# A nanobody against YedF

Our target was the bacterial selenium metabolism protein YedF: MNNVVDARGLSCPLPVLKAKEAIEKGDEKIEVLVDNNTALENVTRLAKSKGFAVVHQKSVEGDWQIFISREKS

We began with this nanobody, numbered sequentially along its chain: DVQLVESGGGLVQAGGSLRLSCAASGFTFSDYNMYWGRQAPGKGREWVSGISERGSLAYYADSVKGRFTISRDNAKNTLYLQMNNLKPEDTALYYCAREKYGGSPEDYWGQGTQVTVSS

Co-folded model of the target and the binder:
Amino acid sequence: MNNVVDARGLSCPLPVLKAKEAIEKGDEKIEVLVDNNTALENVTRLAKSKGFAVVHQKSVEGDWQIFISREKS
Amino acid sequence: DVQLVESGGGLVQAGGSLRLSCAASGFTFSDYNMYWGRQAPGKGREWVSGISERGSLAYYADSVKGRFTISRDNAKNTLYLQMNNLKPEDTALYYCAREKYGGSPEDYWGQGTQVTVSS
């Protein structure tokens, strides 16, 4: 089951903090929604620093969907 | 200089298959997420599929799930898109793109490769 973290409309640093909380819960797959490029970059950087793979796409509404999955060694 | 060169497009009948390639040069390919986009005549660009740096995570637009497979060969600096069970609505100019390091993707689609699916 994917954990969806909706961080649209939130200012720095809240999107990163919410993504960090989801990672620390131990979820293997996380989806984060953000509405600006700075949040996209910061969430991506955080997840990669924790050893997660990250892929994103721009939604039809123009927001970002960030798909985060634990990276295997 | 960063270069992304797409190939493998062509004319194919519905139900057919094609495999697209994207040859990358001028950067450390294995450090970047990669993705495929497409642009149909008279429409905006559409995100198709993306893949993480090591190939461990791939994601697809709903319209292509189960039919397309993205992959990469980091030893050959090449990104691939295997397209099966093609439909006329898949007709588009297909381009690959590199994610901007640490953030948004850059739009690198030079010529692209045309895929045309006939009924």
């Amino acid at each position: 089951m994917n954990n969806v973290v909706d961080a649209r409309g939130l200012s720095c640093p809240l999107p990163v903090l919410k993504a960090k909380e989801a990672i620390e819960k131990g979820d293997e797959k996380i989806e984060v929604l953000v509405d600006n490029n700075t949040a996209l970059e910061n969430v991506t950087r955080l997840a990669k620093s924790k050893g997660f793979a990250v892929v994103h796409q721009k939604s039809v509404e123009g927001d970002w969907q960030i798909f985060i999955s634990r990276e295997k060694s | 200089d960063v270069q992304l060169v797409e190939s493998g497009g062509g004319l194919v009948q519905a139900g057919g298959s094609l495999r697209l390639s994207c040859a990358a040069s001028g950067f450390t390919f294995s450090d970047y997420n990669m993705y495929w986009g497409r642009q149909a005549p008279g429409k905006g660009r559409e995100w198709v599929s993306g893949i993480s740096e090591r190939g461990s995570l791939a994601y697809y637009a709903d319209s292509v799930k189960g039919r397309f497979t993205i992959s990469r060969d980091n030893a050959k600096n090449t990104l691939y898109l295997q397209m099966n069970n093609l439909k006329p609505e898949d007709t588009a100019l297909y381009y690959c793109a590199r994610e901007k390091y640490g953030g948004s993707p850059e739009d690198y689609w030079g010529q692209g490769t045309q895929v045309t699916v006939s009924s």

All the structures and effects described here came from a prediction model rather than from measurement, and real binding may differ.

## CDR2 and the target's strands

The first design made the edit E53→H in the nanobody's CDR2, and predicted binding was weaker. E53 had formed a salt bridge with K48 on a target helix, whereas the histidine variant could not be placed reliably. A mostly neutral histidine was probably a poor substitute for a negative charge beside that lysine. The starting nanobody remained the incumbent, our best design so far.

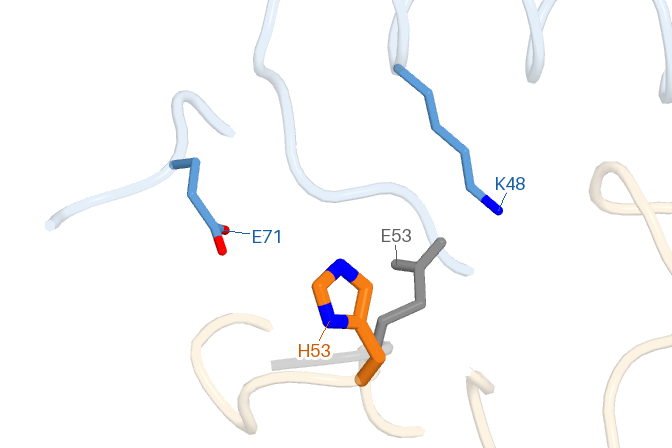
E53→H is shown near target K48 and E71, with the old side chain gray, the new one orange and target residues blue. Here and below, any dashes link polar atoms that lie close in one sampled model; some don't hold up in repeat predictions, and the text doesn't count them.

Next came two CDR2 edits, S52→M and Y59→T, which together were expected to hurt. S52 had grazed target A53, V54 and V55, while Y59 had rested against Q57 and F67. The new binding geometry was uncertain, and neither edit could be blamed alone. Both were dropped.

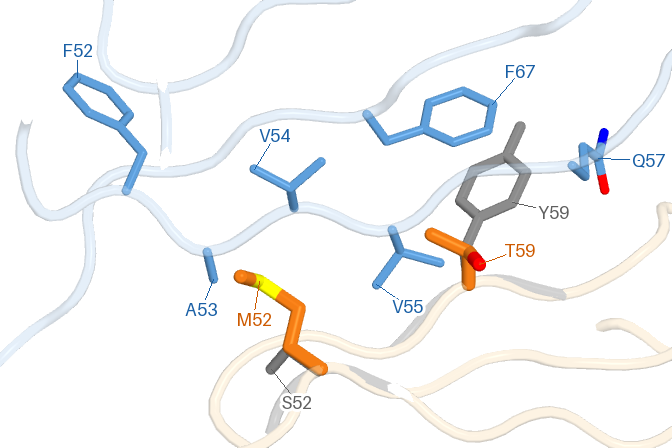
S52→M and Y59→T are laid onto the earlier pose, near target A53, V54, V55, Q57 and F67.

With Y59→M alone, predicted binding was stronger. The tyrosine had lain against target Q57 and F67; methionine kept F67 and exchanged Q57 for V55. A flexible, nonpolar chain plausibly suited these hydrophobic strand residues better than a rigid ring did. This design became the incumbent.

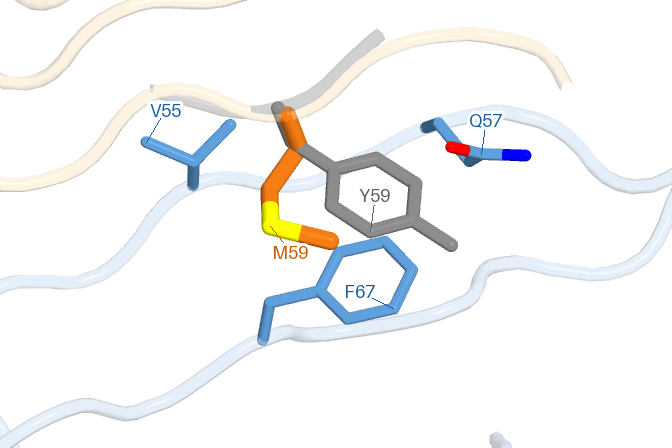
Y59→M appears beside target V55, Q57 and F67.

On that background, G50→D and L57→K in CDR2 made predicted binding much weaker. G50 had just reached target V55, and L57 had covered A53, V54, V55, F67 and S69. No dependable arrangement emerged for the variant. Both edits brought charge to a largely nonpolar patch, so either could have been costly.

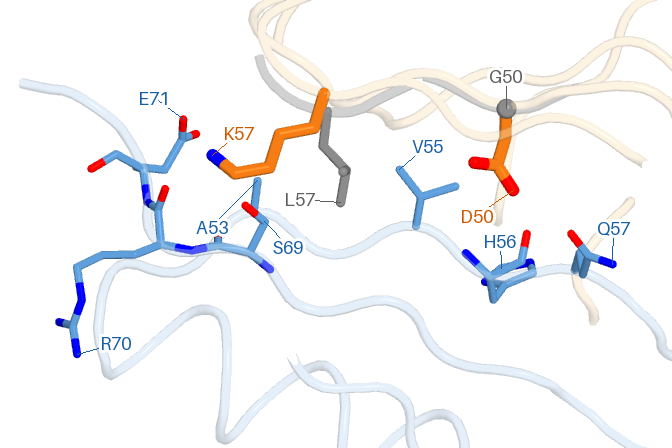
G50→D and L57→K are overlaid on the earlier pose, with target A53, V55, H56 and S69.

Then S52→M was tried by itself, and it was expected to hurt badly. The small serine had sat at the edge of target A53, V54 and V55, and with methionine the model could not settle on a complex. There was probably too little room for a long side chain, even a hydrophobic one.

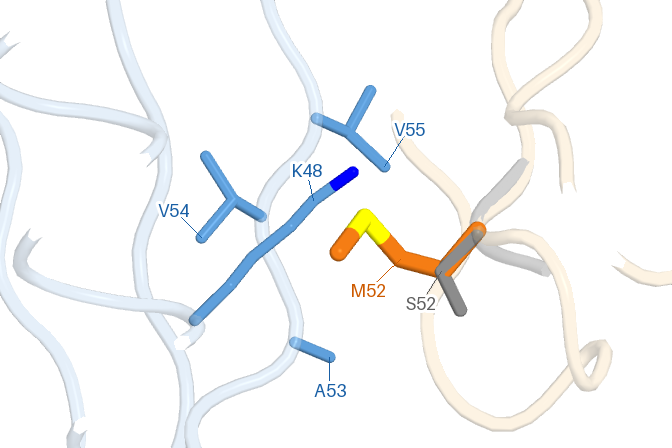
S52→M is laid onto the earlier pose beside target K48, A53, V54 and V55.

## The CDR3 and CDR2 sides of the interface

In CDR3, E106→S left predicted binding about the same. The glutamate had only brushed target H56, and serine made no lasting contact. Elsewhere, binder E99 gained a hydrogen bond to H56, while binder Y35 lost its hydrogen bonds and packing there. Those shifts may have offset each other, and the incumbent stayed.

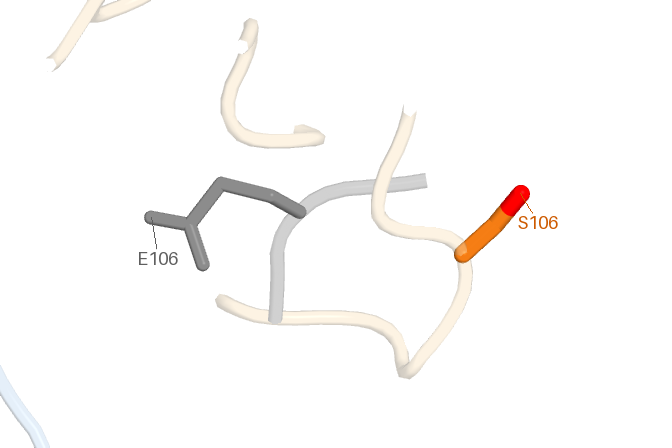
E106→S is shown with the old binder laid onto the new pose and no target residue close enough to draw.

Back in CDR2, L57→Q gave far weaker predicted binding. Leucine's contacts across target A53, V54, V55, F67 and S69 gave way to an uncertain placement. Glutamine is similar in size, which suggested that its polar amide was unwelcome on this surface.

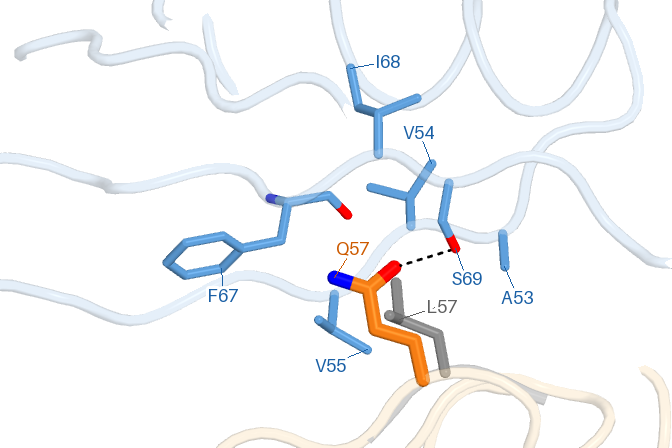
L57→Q faces target A53, V54, V55, F67, I68 and S69.

Another CDR2 design paired R54→N with L57→Y, and the expected harm was large. Binder R54 had formed a salt bridge with target E71 and a hydrogen bond to the backbone of K72, while L57 had occupied the hydrophobic patch. The variant's contacts could not be trusted. Lost charge, the bulk of the ring, or both might have been responsible.

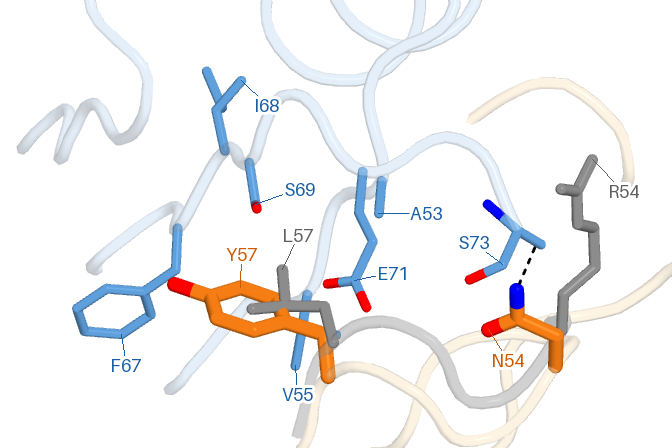
R54→N and L57→Y are shown near target A53, V55, F67, S69 and E71.

Predicted binding was weaker when L57→M was combined with G102→N in CDR3. Methionine touched the same target residues as leucine, and asparagine, like glycine, only skimmed target E41 and R45. The contacts did not explain this loss, and neither edit was kept.

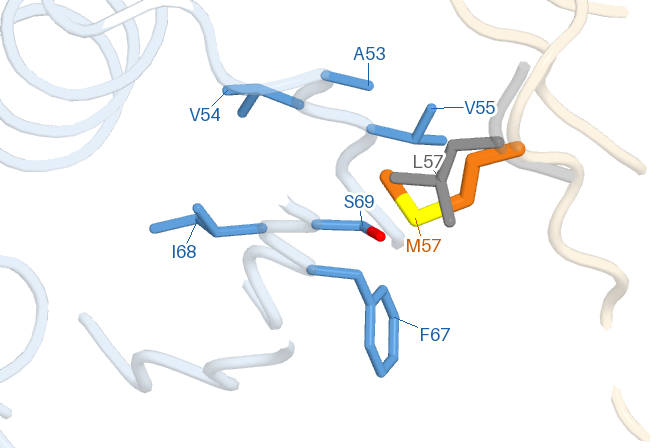
L57→M is drawn with target A53, V54, V55, F67, I68 and S69.

What about L57→V? It was expected to hurt greatly. Where leucine had spanned the target strands from V55 to F67, valine yielded no convincing complex. Being hydrophobic was apparently not enough: valine is shorter and branches closer to the backbone, so it may have lacked the reach.

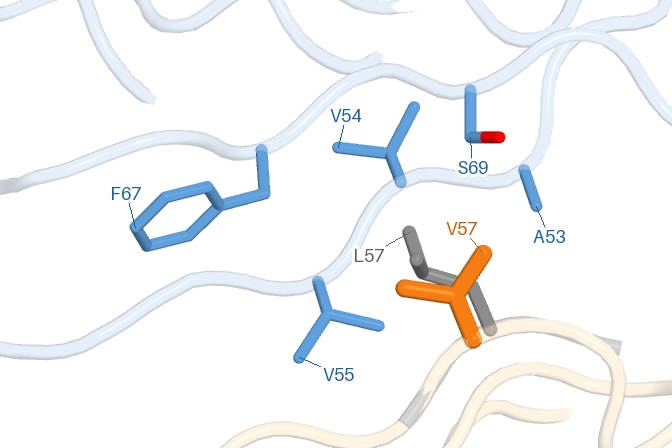
L57→V sits opposite target A53, V54, V55, F67 and S69.

With L57→K on its own, predicted binding was much weaker, and leucine's seat on the strands was replaced by no well-defined fit. Lysine was thus damaging even without G50→D, probably because burying a charge against target V55 and F67 was unfavorable.

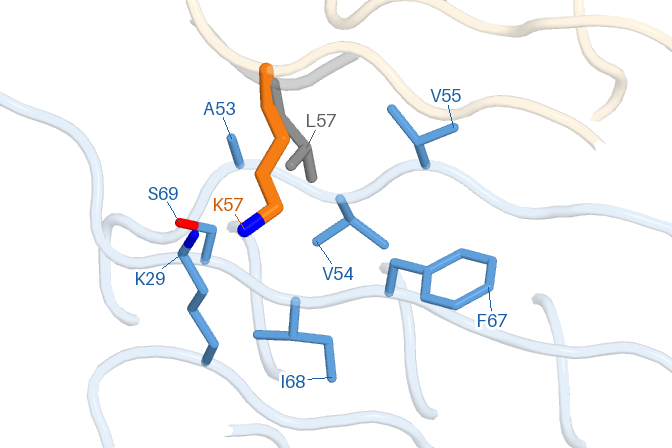
L57→K is overlaid on the earlier pose, near target K29, A53, V55, F67 and S69.

The CDR3 edits G103→R and P105→V made no appreciable difference to predicted binding. Arginine replaced glycine's faint contacts around target L40, E41, T44 and H56 with a salt bridge to E41. Valine gave up proline's packing against target L40 and W64. Meanwhile, binder Y101 gained contact with target K48, and binder Y35 lost its hold on H56. A new salt bridge, then, came with losses elsewhere and no net benefit, so the incumbent stood.

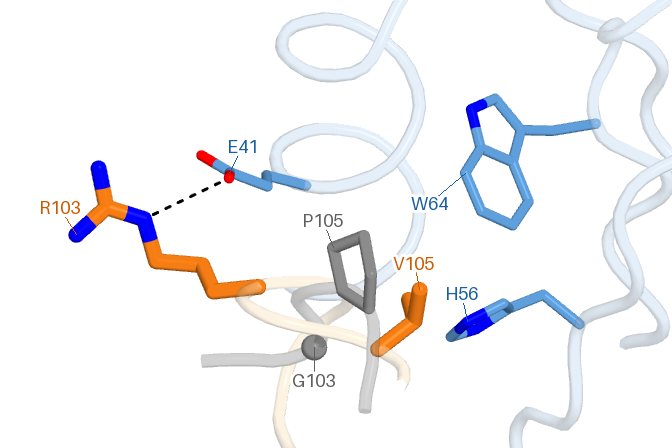
G103→R and P105→V appear with target E41, H56 and W64, the old binder laid onto the new pose.

## The loops around target V54, V55 and H56

In CDR1, N33→F weakened predicted binding. The asparagine had made a hydrogen bond to the backbone of target V54, and the phenylalanine variant had no reliable placement. Its ring could not supply that bond and may also have crowded the strand.

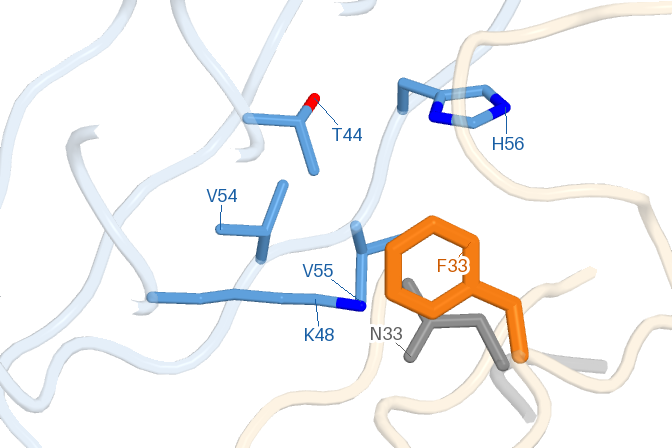
N33→F is shown among target T44, K48, V54, V55 and H56.

The CDR2 edit L57→T was expected to hurt severely. Leucine's broad contact around target V55 and F67 gave way to an ill-defined complex. Threonine combines valine's short, branched shape with a polar hydroxyl, which fitted the inference that this site favored both reach and a nonpolar surface.

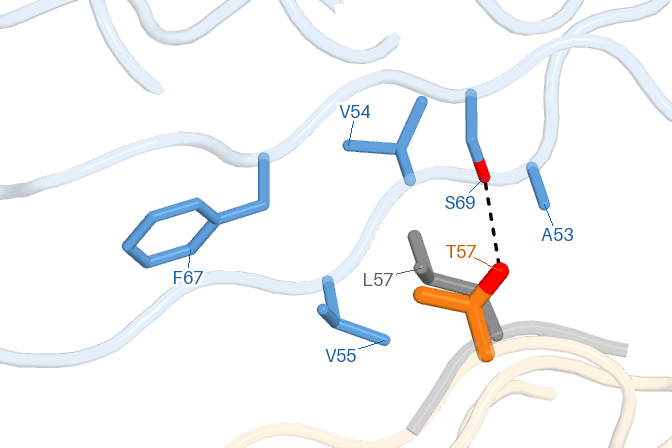
L57→T lies near target A53, V54, V55, F67 and S69.

Next, N33→T in CDR1 came with G102→T in CDR3, and predicted binding was stronger. Position 33 lost its hydrogen bond to the backbone of target V54, keeping only light contact with K48, V54 and V55. Position 102 went from skimming target E41 and R45 to resting against K48, while binder E99 stopped packing against H56. The new K48 contact may have helped, but neither edit was tested alone. Both entered the new incumbent alongside M59.

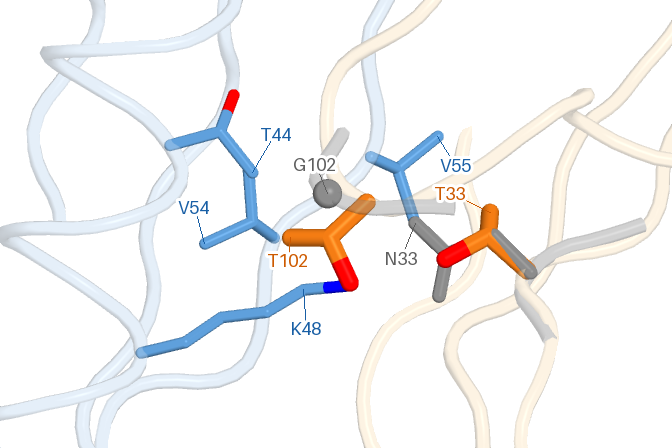
N33→T and G102→T are drawn with target T44, K48, V54 and V55.

Further along CDR3, D107→Y was expected to help. Aspartate had made no consistent target contact, whereas tyrosine lay against H56 and hydrogen-bonded to it. The benefit could have come from those contacts or from replacing a negative charge with a larger, less polar side chain. This design took over as the incumbent.

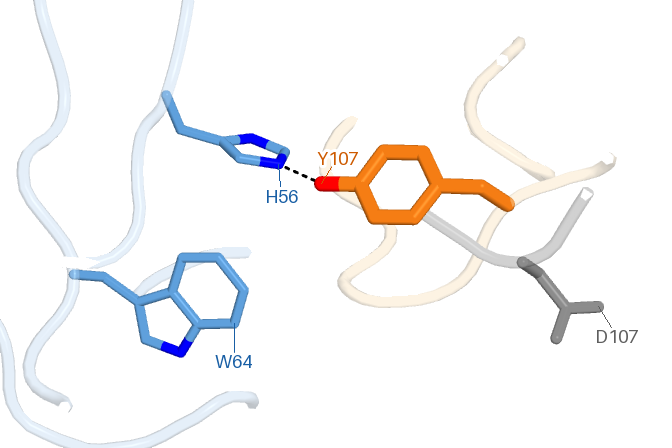
D107→Y appears beside target H56 and W64.

At the same position, Y107→L left predicted binding essentially unchanged. Leucine lost the interactions with target H56 and found no stable partner, while binder T102 gained contact with target T44. Either that compensated, or tyrosine's specific contacts had mattered less than removing the aspartate. The incumbent kept Y107.

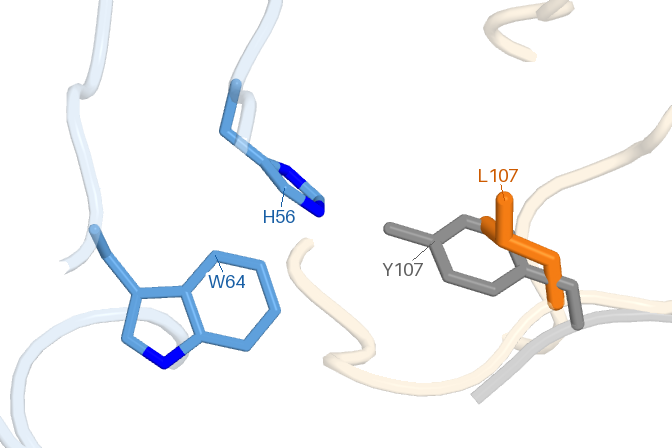
Y107→L is shown with target H56 and W64.

## The whole interface

The best design overall carried N33→T, Y59→M, G102→T and D107→Y. Its predicted binding was far stronger than the starting nanobody's, although confidence in the modelled interface was only moderate.

Its sequence was: DVQLVESGGGLVQAGGSLRLSCAASGFTFSDYTMYWGRQAPGKGREWVSGISERGSLAMYADSVKGRFTISRDNAKNTLYLQMNNLKPEDTALYYCAREKYTGSPEYYWGQGTQVTVSS

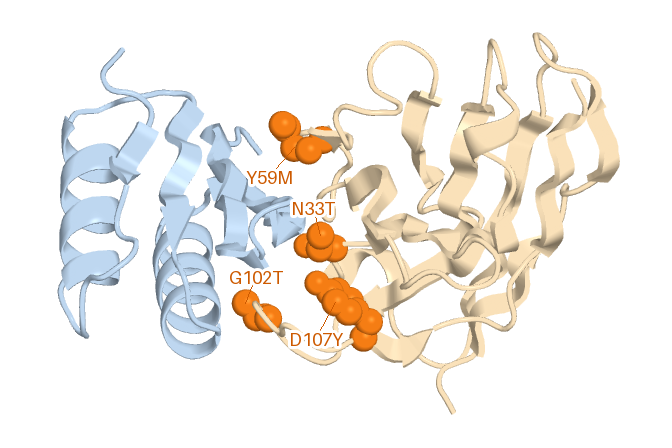
The final complex shows the target in pale blue and the binder in pale orange, with side chains that differ from the start as orange spheres.

So what did YedF want from a binder? Most clearly, the predictions favored well-fitted nonpolar side chains over target V55 and F67: leucine at binder position 57 and methionine at 59. Beside them, they favored a small serine at 52 and a glutamate at 53 to pair with target K48.

In the final model, that lysine also met binder T33 through a hydrogen bond, E99 through a salt bridge and T102 through packing. Binder Y35 and Y107 engaged target H56, though leucine served about as well at 107, suggesting a preference for a sizeable uncharged residue there. Binder W47 touched target Q57, S56 and Y101 hydrogen-bonded to target E71 and E41 respectively, and P105 lay against target N37, E41 and W64. No single edit tested those supporting contacts.

The predictions argued against charged, polar or shortened side chains at binder position 57, a long one at 52, a bulky ring at 33, and losing the acid at 53. They favored preserving the close fit on the target's strands while exploring CDR3, where change was more readily tolerated.